# Minibinder mutations against an Ignicoccus histidine kinase

Target, a histidine kinase from Ignicoccus (possibly one domain of it): MHDILILVKMLEVSSIMKENLVSCEPNCKIEKAIKLMAKNDVGSVVVERGRLVGIFTERDLVKALSKGVSLEAPIREVMSRDPIVALKDESLESIVHKMLERGVRHIPIVDSEGRPIGVISLKDVVRKLYIDCGNI

Starting binder: SFFKRLFRSMDDEERKAVMEIFKKELEKFLEEEEDGDDDGEFSEEVWEFLILLIFILSLLNSLQ

Modelled complex:
Amino acid sequence: MHDILILVKMLEVSSIMKENLVSCEPNCKIEKAIKLMAKNDVGSVVVERGRLVGIFTERDLVKALSKGVSLEAPIREVMSRDPIVALKDESLESIVHKMLERGVRHIPIVDSEGRPIGVISLKDVVRKLYIDCGNI
Amino acid sequence: SFFKRLFRSMDDEERKAVMEIFKKELEKFLEEEEDGDDDGEFSEEVWEFLILLIFILSLLNSLQ
Repeated sequence: MHDILILVKMLEVSSIMKENLVSCEPNCKIEKAIKLMAKNDVGSVVVERGRLVGIFTERDLVKALSKGVSLEAPIREVMSRDPIVALKDESLESIVHKMLERGVRHIPIVDSEGRPIGVISLKDVVRKLYIDCGNI
Repeated sequence: SFFKRLFRSMDDEERKAVMEIFKKELEKFLEEEEDGDDDGEFSEEVWEFLILLIFILSLLNSLQ
């Protein structure tokens, strides 16, 4: 029972959420977003202007490239608008439910004012759970 | 539900065995994702994996 309590504490959003938000503004070029993703080893870039405006993922990049969109085009033209979001105090179960419901692998985390503070990816959830199960 | 009650009724050794099965499925997912399948819609395998993941998380939460 003690080991299970430790595992439950490790399922908190804050323990999985990346603290360094990777973001840019709606006018940033797709090329810049790609470089940010590569530099920070992330699969998405949050698009914000004081508040969350959208998210740009590797999936969005593939779609843009398949349509022949220029990498010099602004990211607002190809980003996912109105992404499903979560709060910092939501359970990982709720977050994975949102991923399933919307068919997405990245969920922006926002504060009470709608400001993005992080992102949780499916890989992050699985990797964290795998590591934590190994420590039981 | 039935699975939650079954899981809660297991002793620590039985639950550990179940968790080892889950751990193997998580490892399999991580290895397959290195080959990268981000082409858009979820494959049936990804969809089924998300359901399994929700199931695992739900069982763990039921122990509180």

All structures and outcomes here are computed predictions, judged at the binding interface, rather than measurements.

## Round 1: K23R, F42Y, L57I

How do three conservative mutations affect the binder? Predicted binding is weaker, so the starting design stays. In the binder's second helix, Arg23 adds a hydrogen bond to target Tyr130, but the pose shifts. Loop residue Tyr42 loses target Gly103 and Val104, while Ile57, in the third helix, leaves target Leu92, Glu93 and Val96 for Asp132 and Ile136. Any of the three could drive the rearrangement.

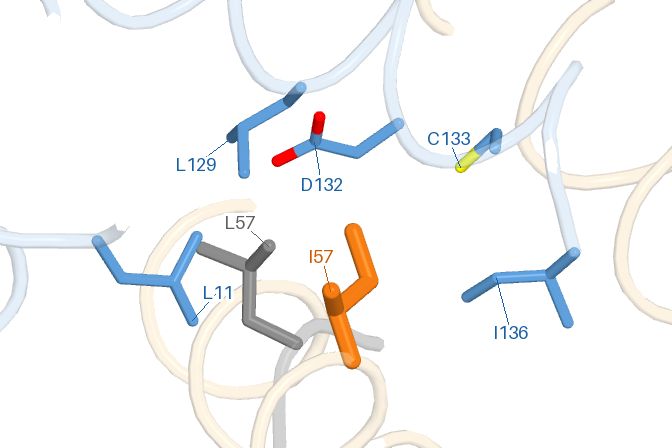
L57I, with the old binder overlaid on the new pose, showing the old side chain in gray, the new in orange, and target Leu11, Leu129, Asp132 and Ile136 in blue. These views use one predicted model apiece and draw its polar contacts as dashes; some don't hold up in repeat predictions, and the text doesn't count them.

## Round 2: R15Q, F42Y

What if F42Y is paired with a glutamine in the second helix? The result is a large predicted loss, and the pair is dropped. Binder Arg15 only grazed the target, whereas Phe42 rested against target Gly103, Val104 and Arg105. The variant cannot be placed reliably, but tyrosine's added hydroxyl may suit that loop poorly.

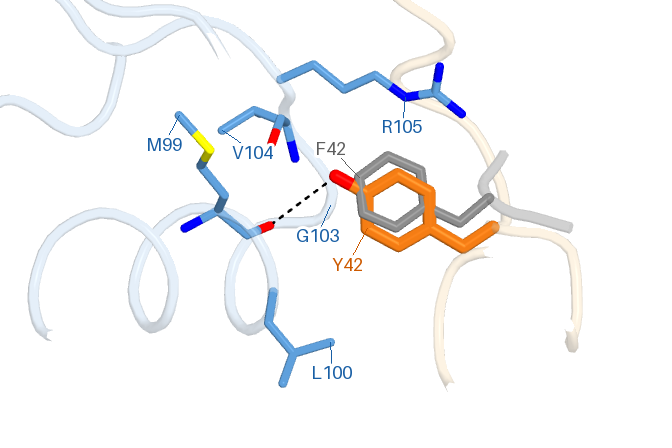
F42Y beside target Leu100, Gly103, Val104 and Arg105.

## Round 3: F49W, L53M, L63Q

How does the third helix take these substitutions? Predicted binding is much weaker, and none is kept. Binder Phe49, Leu53 and Leu63 lay against target Val126, Val96 and Ile4, respectively. Changing size, shape and polarity together may spoil this nonpolar packing, though no dependable pose emerges to show how.

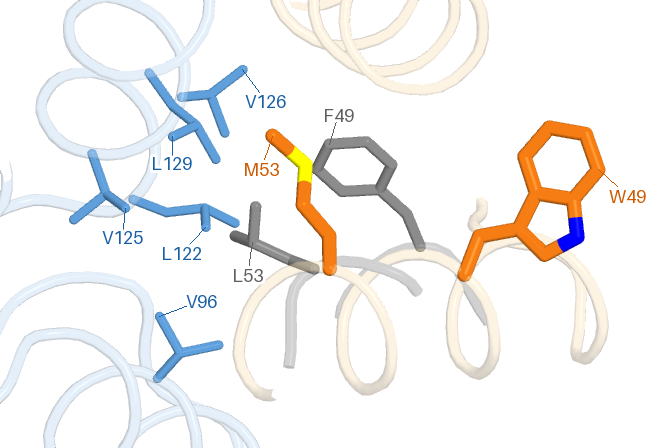
L53M and F49W, overlaid on the earlier pose, with target Val96, Leu122 and Val126.

## Round 4: E33Q, E41R, L60M

What follows from replacing two loop glutamates and a third-helix leucine? The set is predicted to diminish binding sharply and is discarded. Binder Met60 still meets target Leu7 and Leu11, but position 33 loses target Lys123, and position 41 its faint touch on target Arg59. Removing negative charge near these basic residues may be costly.

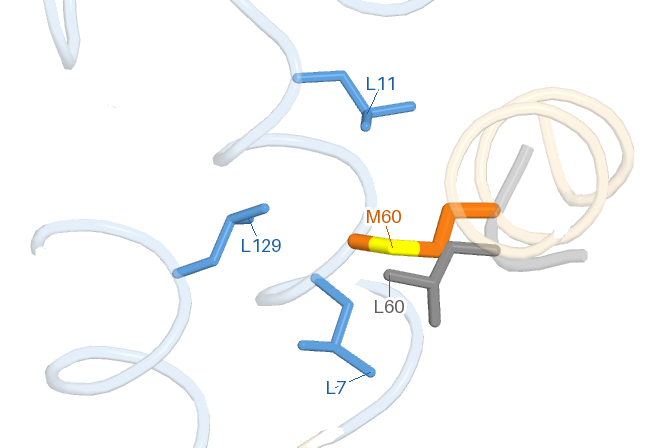
L60M near target Leu7, Leu11 and Leu129.

## Round 5: L30Y, E33M, E41K

What do a tyrosine, a methionine and a lysine bring? They bring a predicted loss, leaving the starting design in place. Binder Tyr30 keeps leucine's partners, target Val126, Arg127 and Tyr130. Met33 adds target Val126, and Lys41 makes a backbone hydrogen bond with target Arg105. Contacts lost elsewhere, including binder Lys23 against target Tyr130, may outweigh these additions.

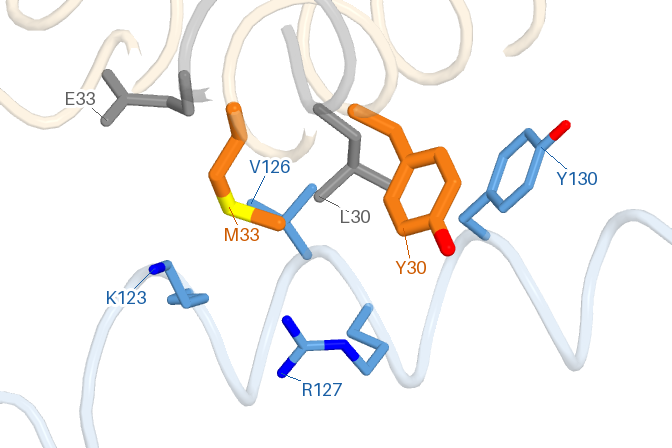
L30Y and E33M with target Lys123, Val126, Arg127 and Tyr130.

## Round 6: M19V, L30Q, L53A

How do two smaller side chains and a polar one fare? Predicted binding is far weaker, so all are set aside. Binder Met19, Leu30 and Leu53 covered target Cys133, Val126 and Val96, respectively. Their replacements offer less nonpolar surface, which may explain why no convincing complex forms.

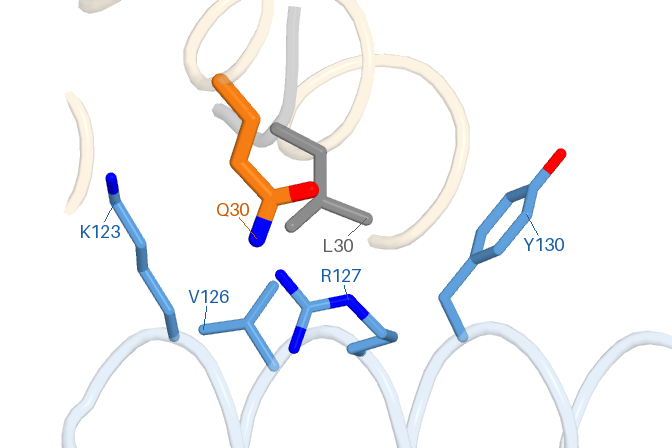
L30Q, overlaid on the earlier pose, near target Val126, Arg127 and Tyr130.

## Round 7: L26N, F49R

What happens with asparagine in the second helix and arginine in the third? A steep predicted loss rules out the pair. Binder Leu26 and Phe49 both pressed on target Val126, with Leu26 also reaching target Leu129 and Tyr130. The new pose is uncertain, but burying an amide or a charge there would probably be expensive.

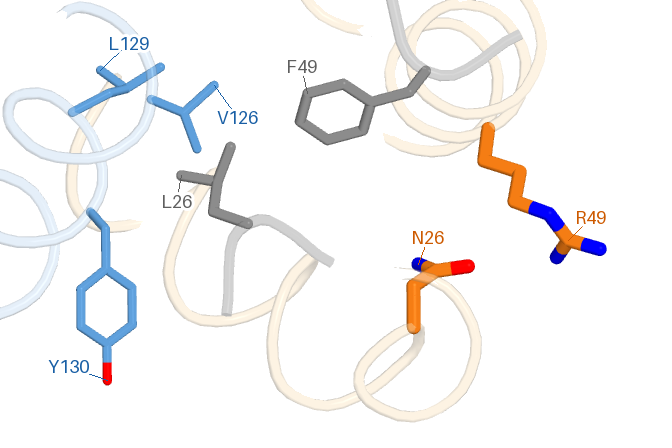
L26N and F49R, overlaid on the earlier pose, with target Val126, Leu129 and Tyr130.

## Round 8: L57I, N61Q, Q64A

What comes of three mutations near the binder's C terminus? Predicted binding is stronger, and this becomes the best design so far. Binder Ile57 gives up target Val96 but, unlike in round 1, holds Leu92 and Glu93 as well as Leu129. Position 61 trades a hydrogen bond to target Glu93 for contact with Leu11, and Ala64 lets go of target Val8. Binder Leu53 moves from target Val96 to Val126, while binder Phe22 and Leu60 pick up target Cys133 and Ile136. This repacking may underlie the gain, though no mutation is isolated.

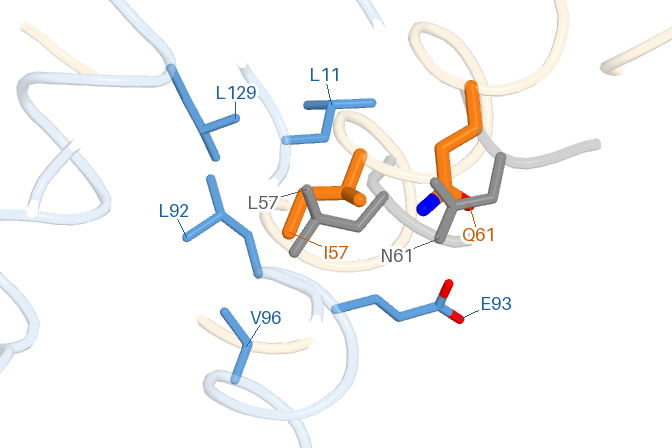
L57I and N61Q among target Leu11, Leu92, Glu93, Val96 and Leu129.

## Round 9: K23R, I51Q

How does K23R behave alongside a third-helix glutamine? The pair yields a predicted gain and joins the best design so far. Like lysine, binder Arg23 lies against target Tyr130, Cys133 and Gly134, but it adds hydrogen bonds to Tyr130's side chain and backbone. Its guanidinium group offers several donors and plausibly helps. Gln51 merely brushes target Leu100, though its contribution cannot be separated.

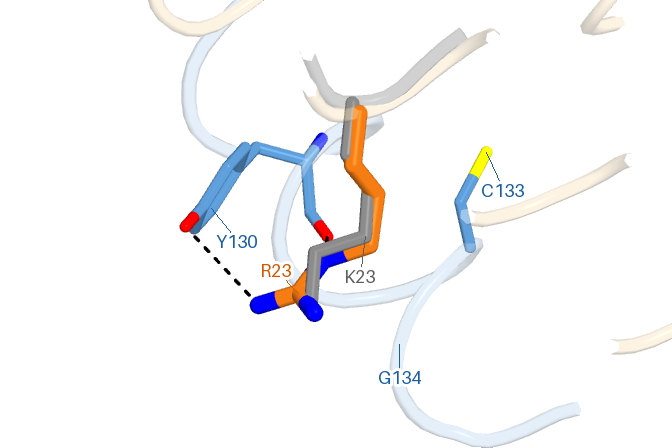
K23R beside target Tyr130, Cys133 and Gly134.

## Round 10: K16Y, L30I, F42L

What is the effect of these second-helix and loop substitutions? They are predicted to diminish binding greatly and are not retained. Binder Tyr16 loses a marginal contact with target Ile136, while Ile30 adds target Tyr130. Leu42 keeps only target Gly103, losing Val104 and Arg105, which suggests that phenylalanine's broad ring covers this loop better.

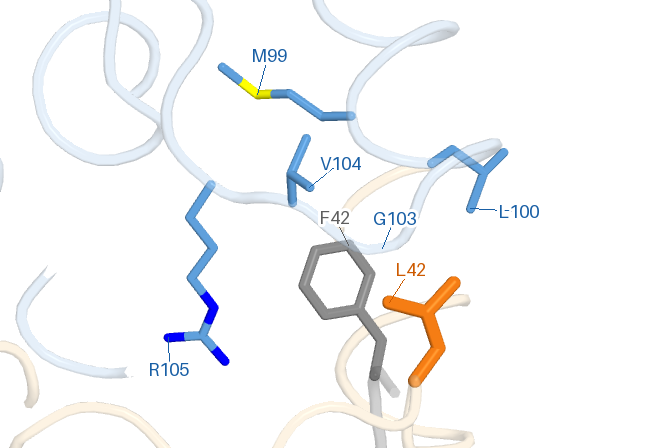
F42L beside target Gly103, Val104 and Arg105.

## Round 11: R23L, L30M

How do two nonpolar replacements in the second helix compare? Predicted binding is much weaker, so Arg23 and Leu30 remain. Binder Leu23 keeps arginine's neighbours but cannot form its hydrogen bonds to target Tyr130, a likely cost. Met30 adds contact with that tyrosine, while binder Met19, Phe22 and Leu50 each lose a partner.

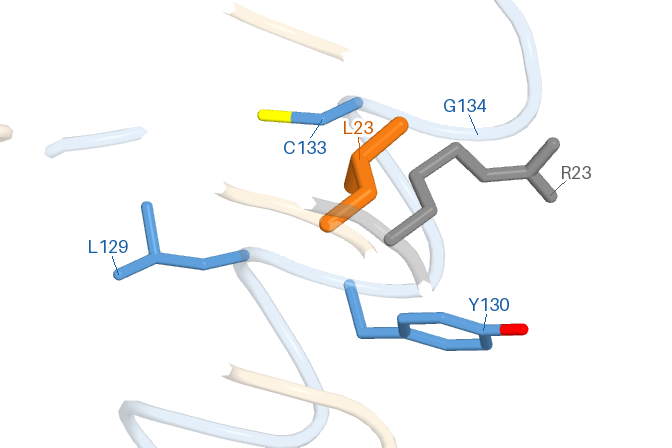
R23L near target Leu129, Tyr130, Cys133 and Gly134.

## Round 12: R23K, L30A, D37M

What if lysine returns, together with two other mutations? A large predicted loss follows, and the variant is dropped. Binder Lys23 lacks the hydrogen bonds to target Tyr130, and Ala30 no longer reaches target Val126 or Arg127. In the loop, Met37 removes a likely repulsion with target Glu58 but exchanges a salt bridge to target Arg105 for a backbone hydrogen bond. Each could contribute.

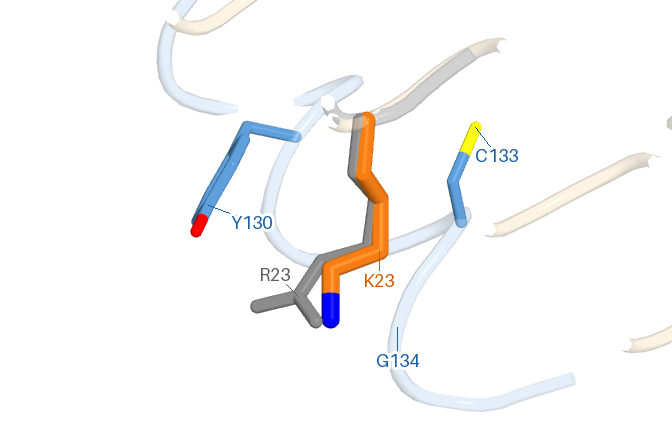
R23K with target Tyr130, Cys133 and Gly134.

## Round 13: G40S, L53F

What does enlarging two residues do? Predicted binding becomes far weaker, and neither mutation is kept. Binder Gly40 skimmed target Arg59, Arg102 and Gly103, while Leu53 sat against target Val126 and Leu129. Serine might restrict the loop, or phenylalanine might fit poorly between the helices; the pose is too uncertain to say.

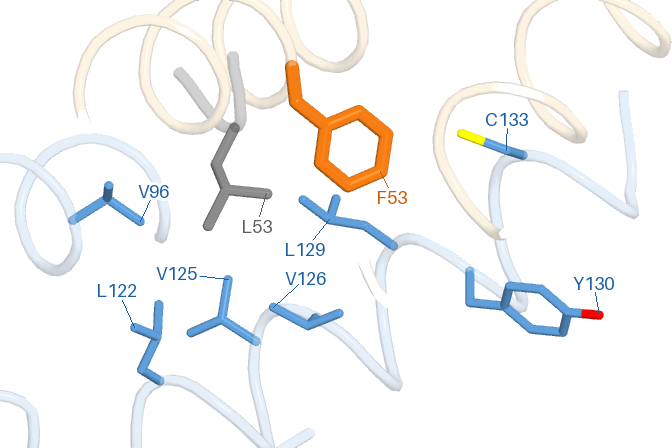
L53F, overlaid on the earlier pose, with target Val96, Val126 and Leu129.

## Round 14: L30N, G36A, Q61L

How does the binder respond to mutations in two helices and their connecting loop? It suffers a heavy predicted loss, so the best design so far stands. Binder Leu30 met target Val126 and Arg127, Gly36 grazed target Glu58, and Gln61 touched target Leu11. No trustworthy pose results, but short, polar asparagine probably replaces leucine's packing poorly.

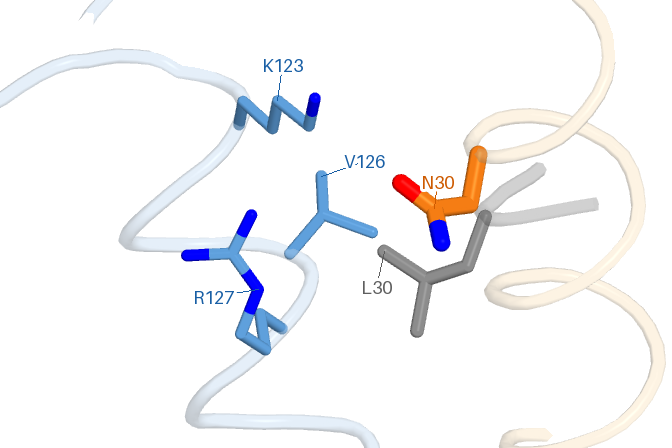
L30N near target Lys123, Val126 and Arg127.

## Round 15: R23K, L26N

What happens when these neighbours on the second helix change together? The pair is predicted to diminish binding severely and is discarded. Binder Arg23 and Leu26 both engaged target Tyr130, and Leu26 also covered target Val126 and Leu129. As in round 7, a variant with Asn26 has no reliable placement, consistent with a need for nonpolar bulk here.

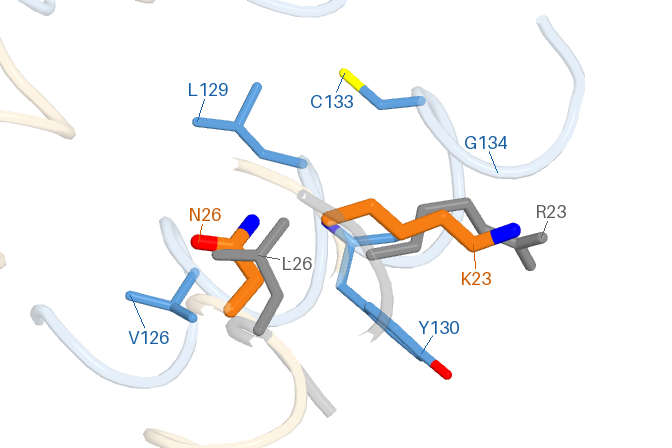
L26N and R23K with target Val126, Leu129, Tyr130 and Cys133.

## Round 16: E34D, E41I, L53M

How does L53M fare with two loop mutations? Predicted binding is much weaker, and all three are left behind. Binder Glu34 formed a salt bridge with target Arg105, which shorter aspartate might miss, while Glu41 had no lasting partner. Methionine may fit target Val126 and Leu129 less neatly than leucine, but the unresolved pose leaves the cause open.

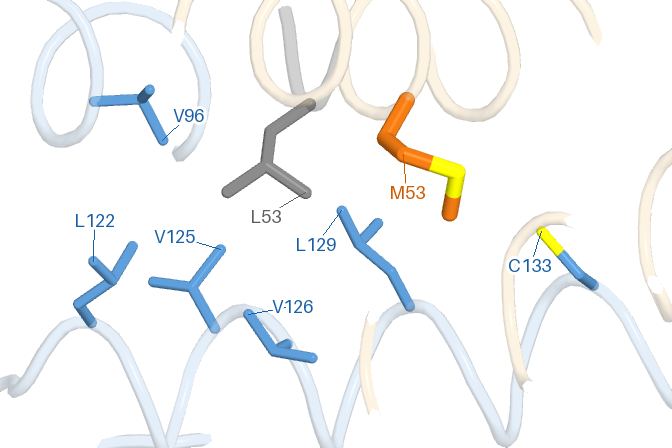
L53M, overlaid on the earlier pose, near target Val96, Val126 and Leu129.

## Round 17: L30I, Q51K

What do leucine's isomer and an added positive charge do? They give a predicted loss and are not adopted. Binder Ile30 retains target Val126 and Arg127 and adds Tyr130, while Lys51, like glutamine, hardly meets target Leu100. These contacts do not explain the decline.

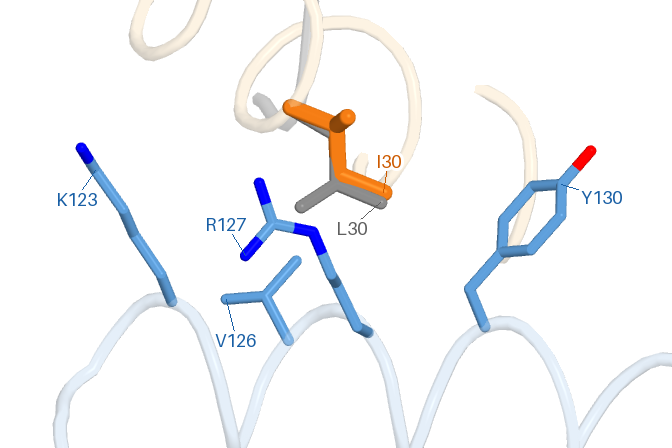
L30I among target Lys123, Val126, Arg127 and Tyr130.

## Round 18: D38G, A64L

What comes of trimming a loop residue and enlarging the terminal one? Predicted binding is essentially unchanged, and the best design so far stays. Binder Leu64 extends alanine's contact with target Leu7 to Val8 and Leu11, while Gly38 loses a backbone hydrogen bond to target Arg59. The effects may cancel, or both may be small.

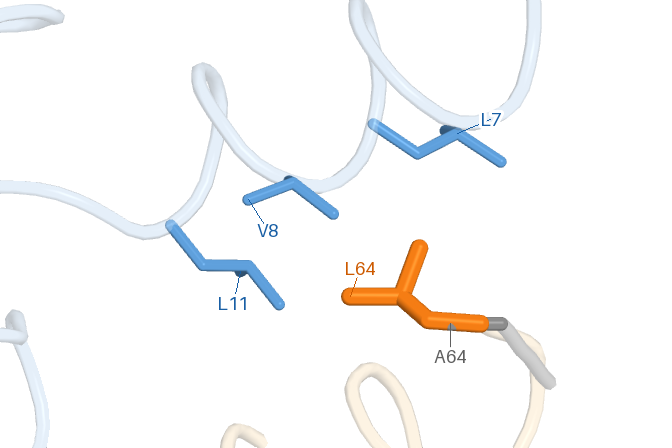
A64L with target Leu7, Val8 and Leu11.

## Round 19: E27K, K28E, I54L

What about swapping two second-helix charges and placing leucine in the third helix? This combination is predicted to boost binding and is carried forward. Binder Lys27 rests on target Tyr130 as glutamate did, Glu28 stays clear of the target, and Leu54 keeps target Glu93, Val96 and His97. The contacts leave the gain unexplained, though leucine's greater preference for helices could help.

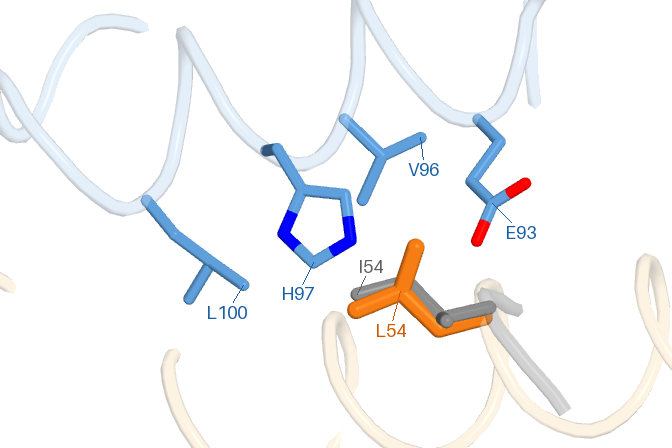
I54L near target Glu93, Val96, His97 and Leu100.

## The design with K23R, E27K, K28E, I51Q, I54L, L57I, N61Q and Q64A

The overall best design combines rounds 8, 9 and 19. Its interface is confidently modelled, and its predicted binding is far stronger than the starting binder's.

Final binder: SFFKRLFRSMDDEERKAVMEIFRKELKEFLEEEEDGDDDGEFSEEVWEFLQLLLFIISLLQSLA

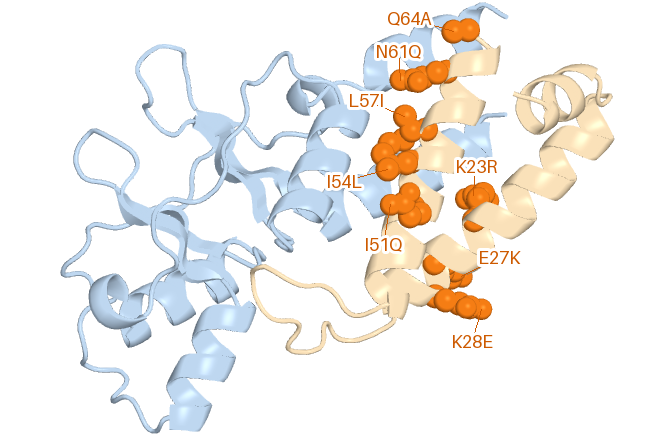
The whole final complex, with the target pale blue, the binder pale orange, and side chains that differ from the start as orange spheres.

The predictions favor a nonpolar face spanning two binder helices. Leu26, Phe29, Leu30, Phe49 and Leu53 surround target Val126, while Trp47, Leu50, Leu54 and Ile57 cover the target helix running from Leu92 to Leu100. Binder Met19, Leu60 and Leu63 gather at target Ile136. Beside this core, the models prefer arginine at binder position 23, hydrogen bonding to target Tyr130, and phenylalanine at 42, against the target loop from Gly103 to Arg105.

Although mutations were always tested in groups, the predictions argue against polar residues at binder positions 26 and 49, and against replacing Phe42 or Arg23. They also favor leucine at 30 and 53, where every variant carrying a substitute, even a nonpolar one, has weaker predicted binding.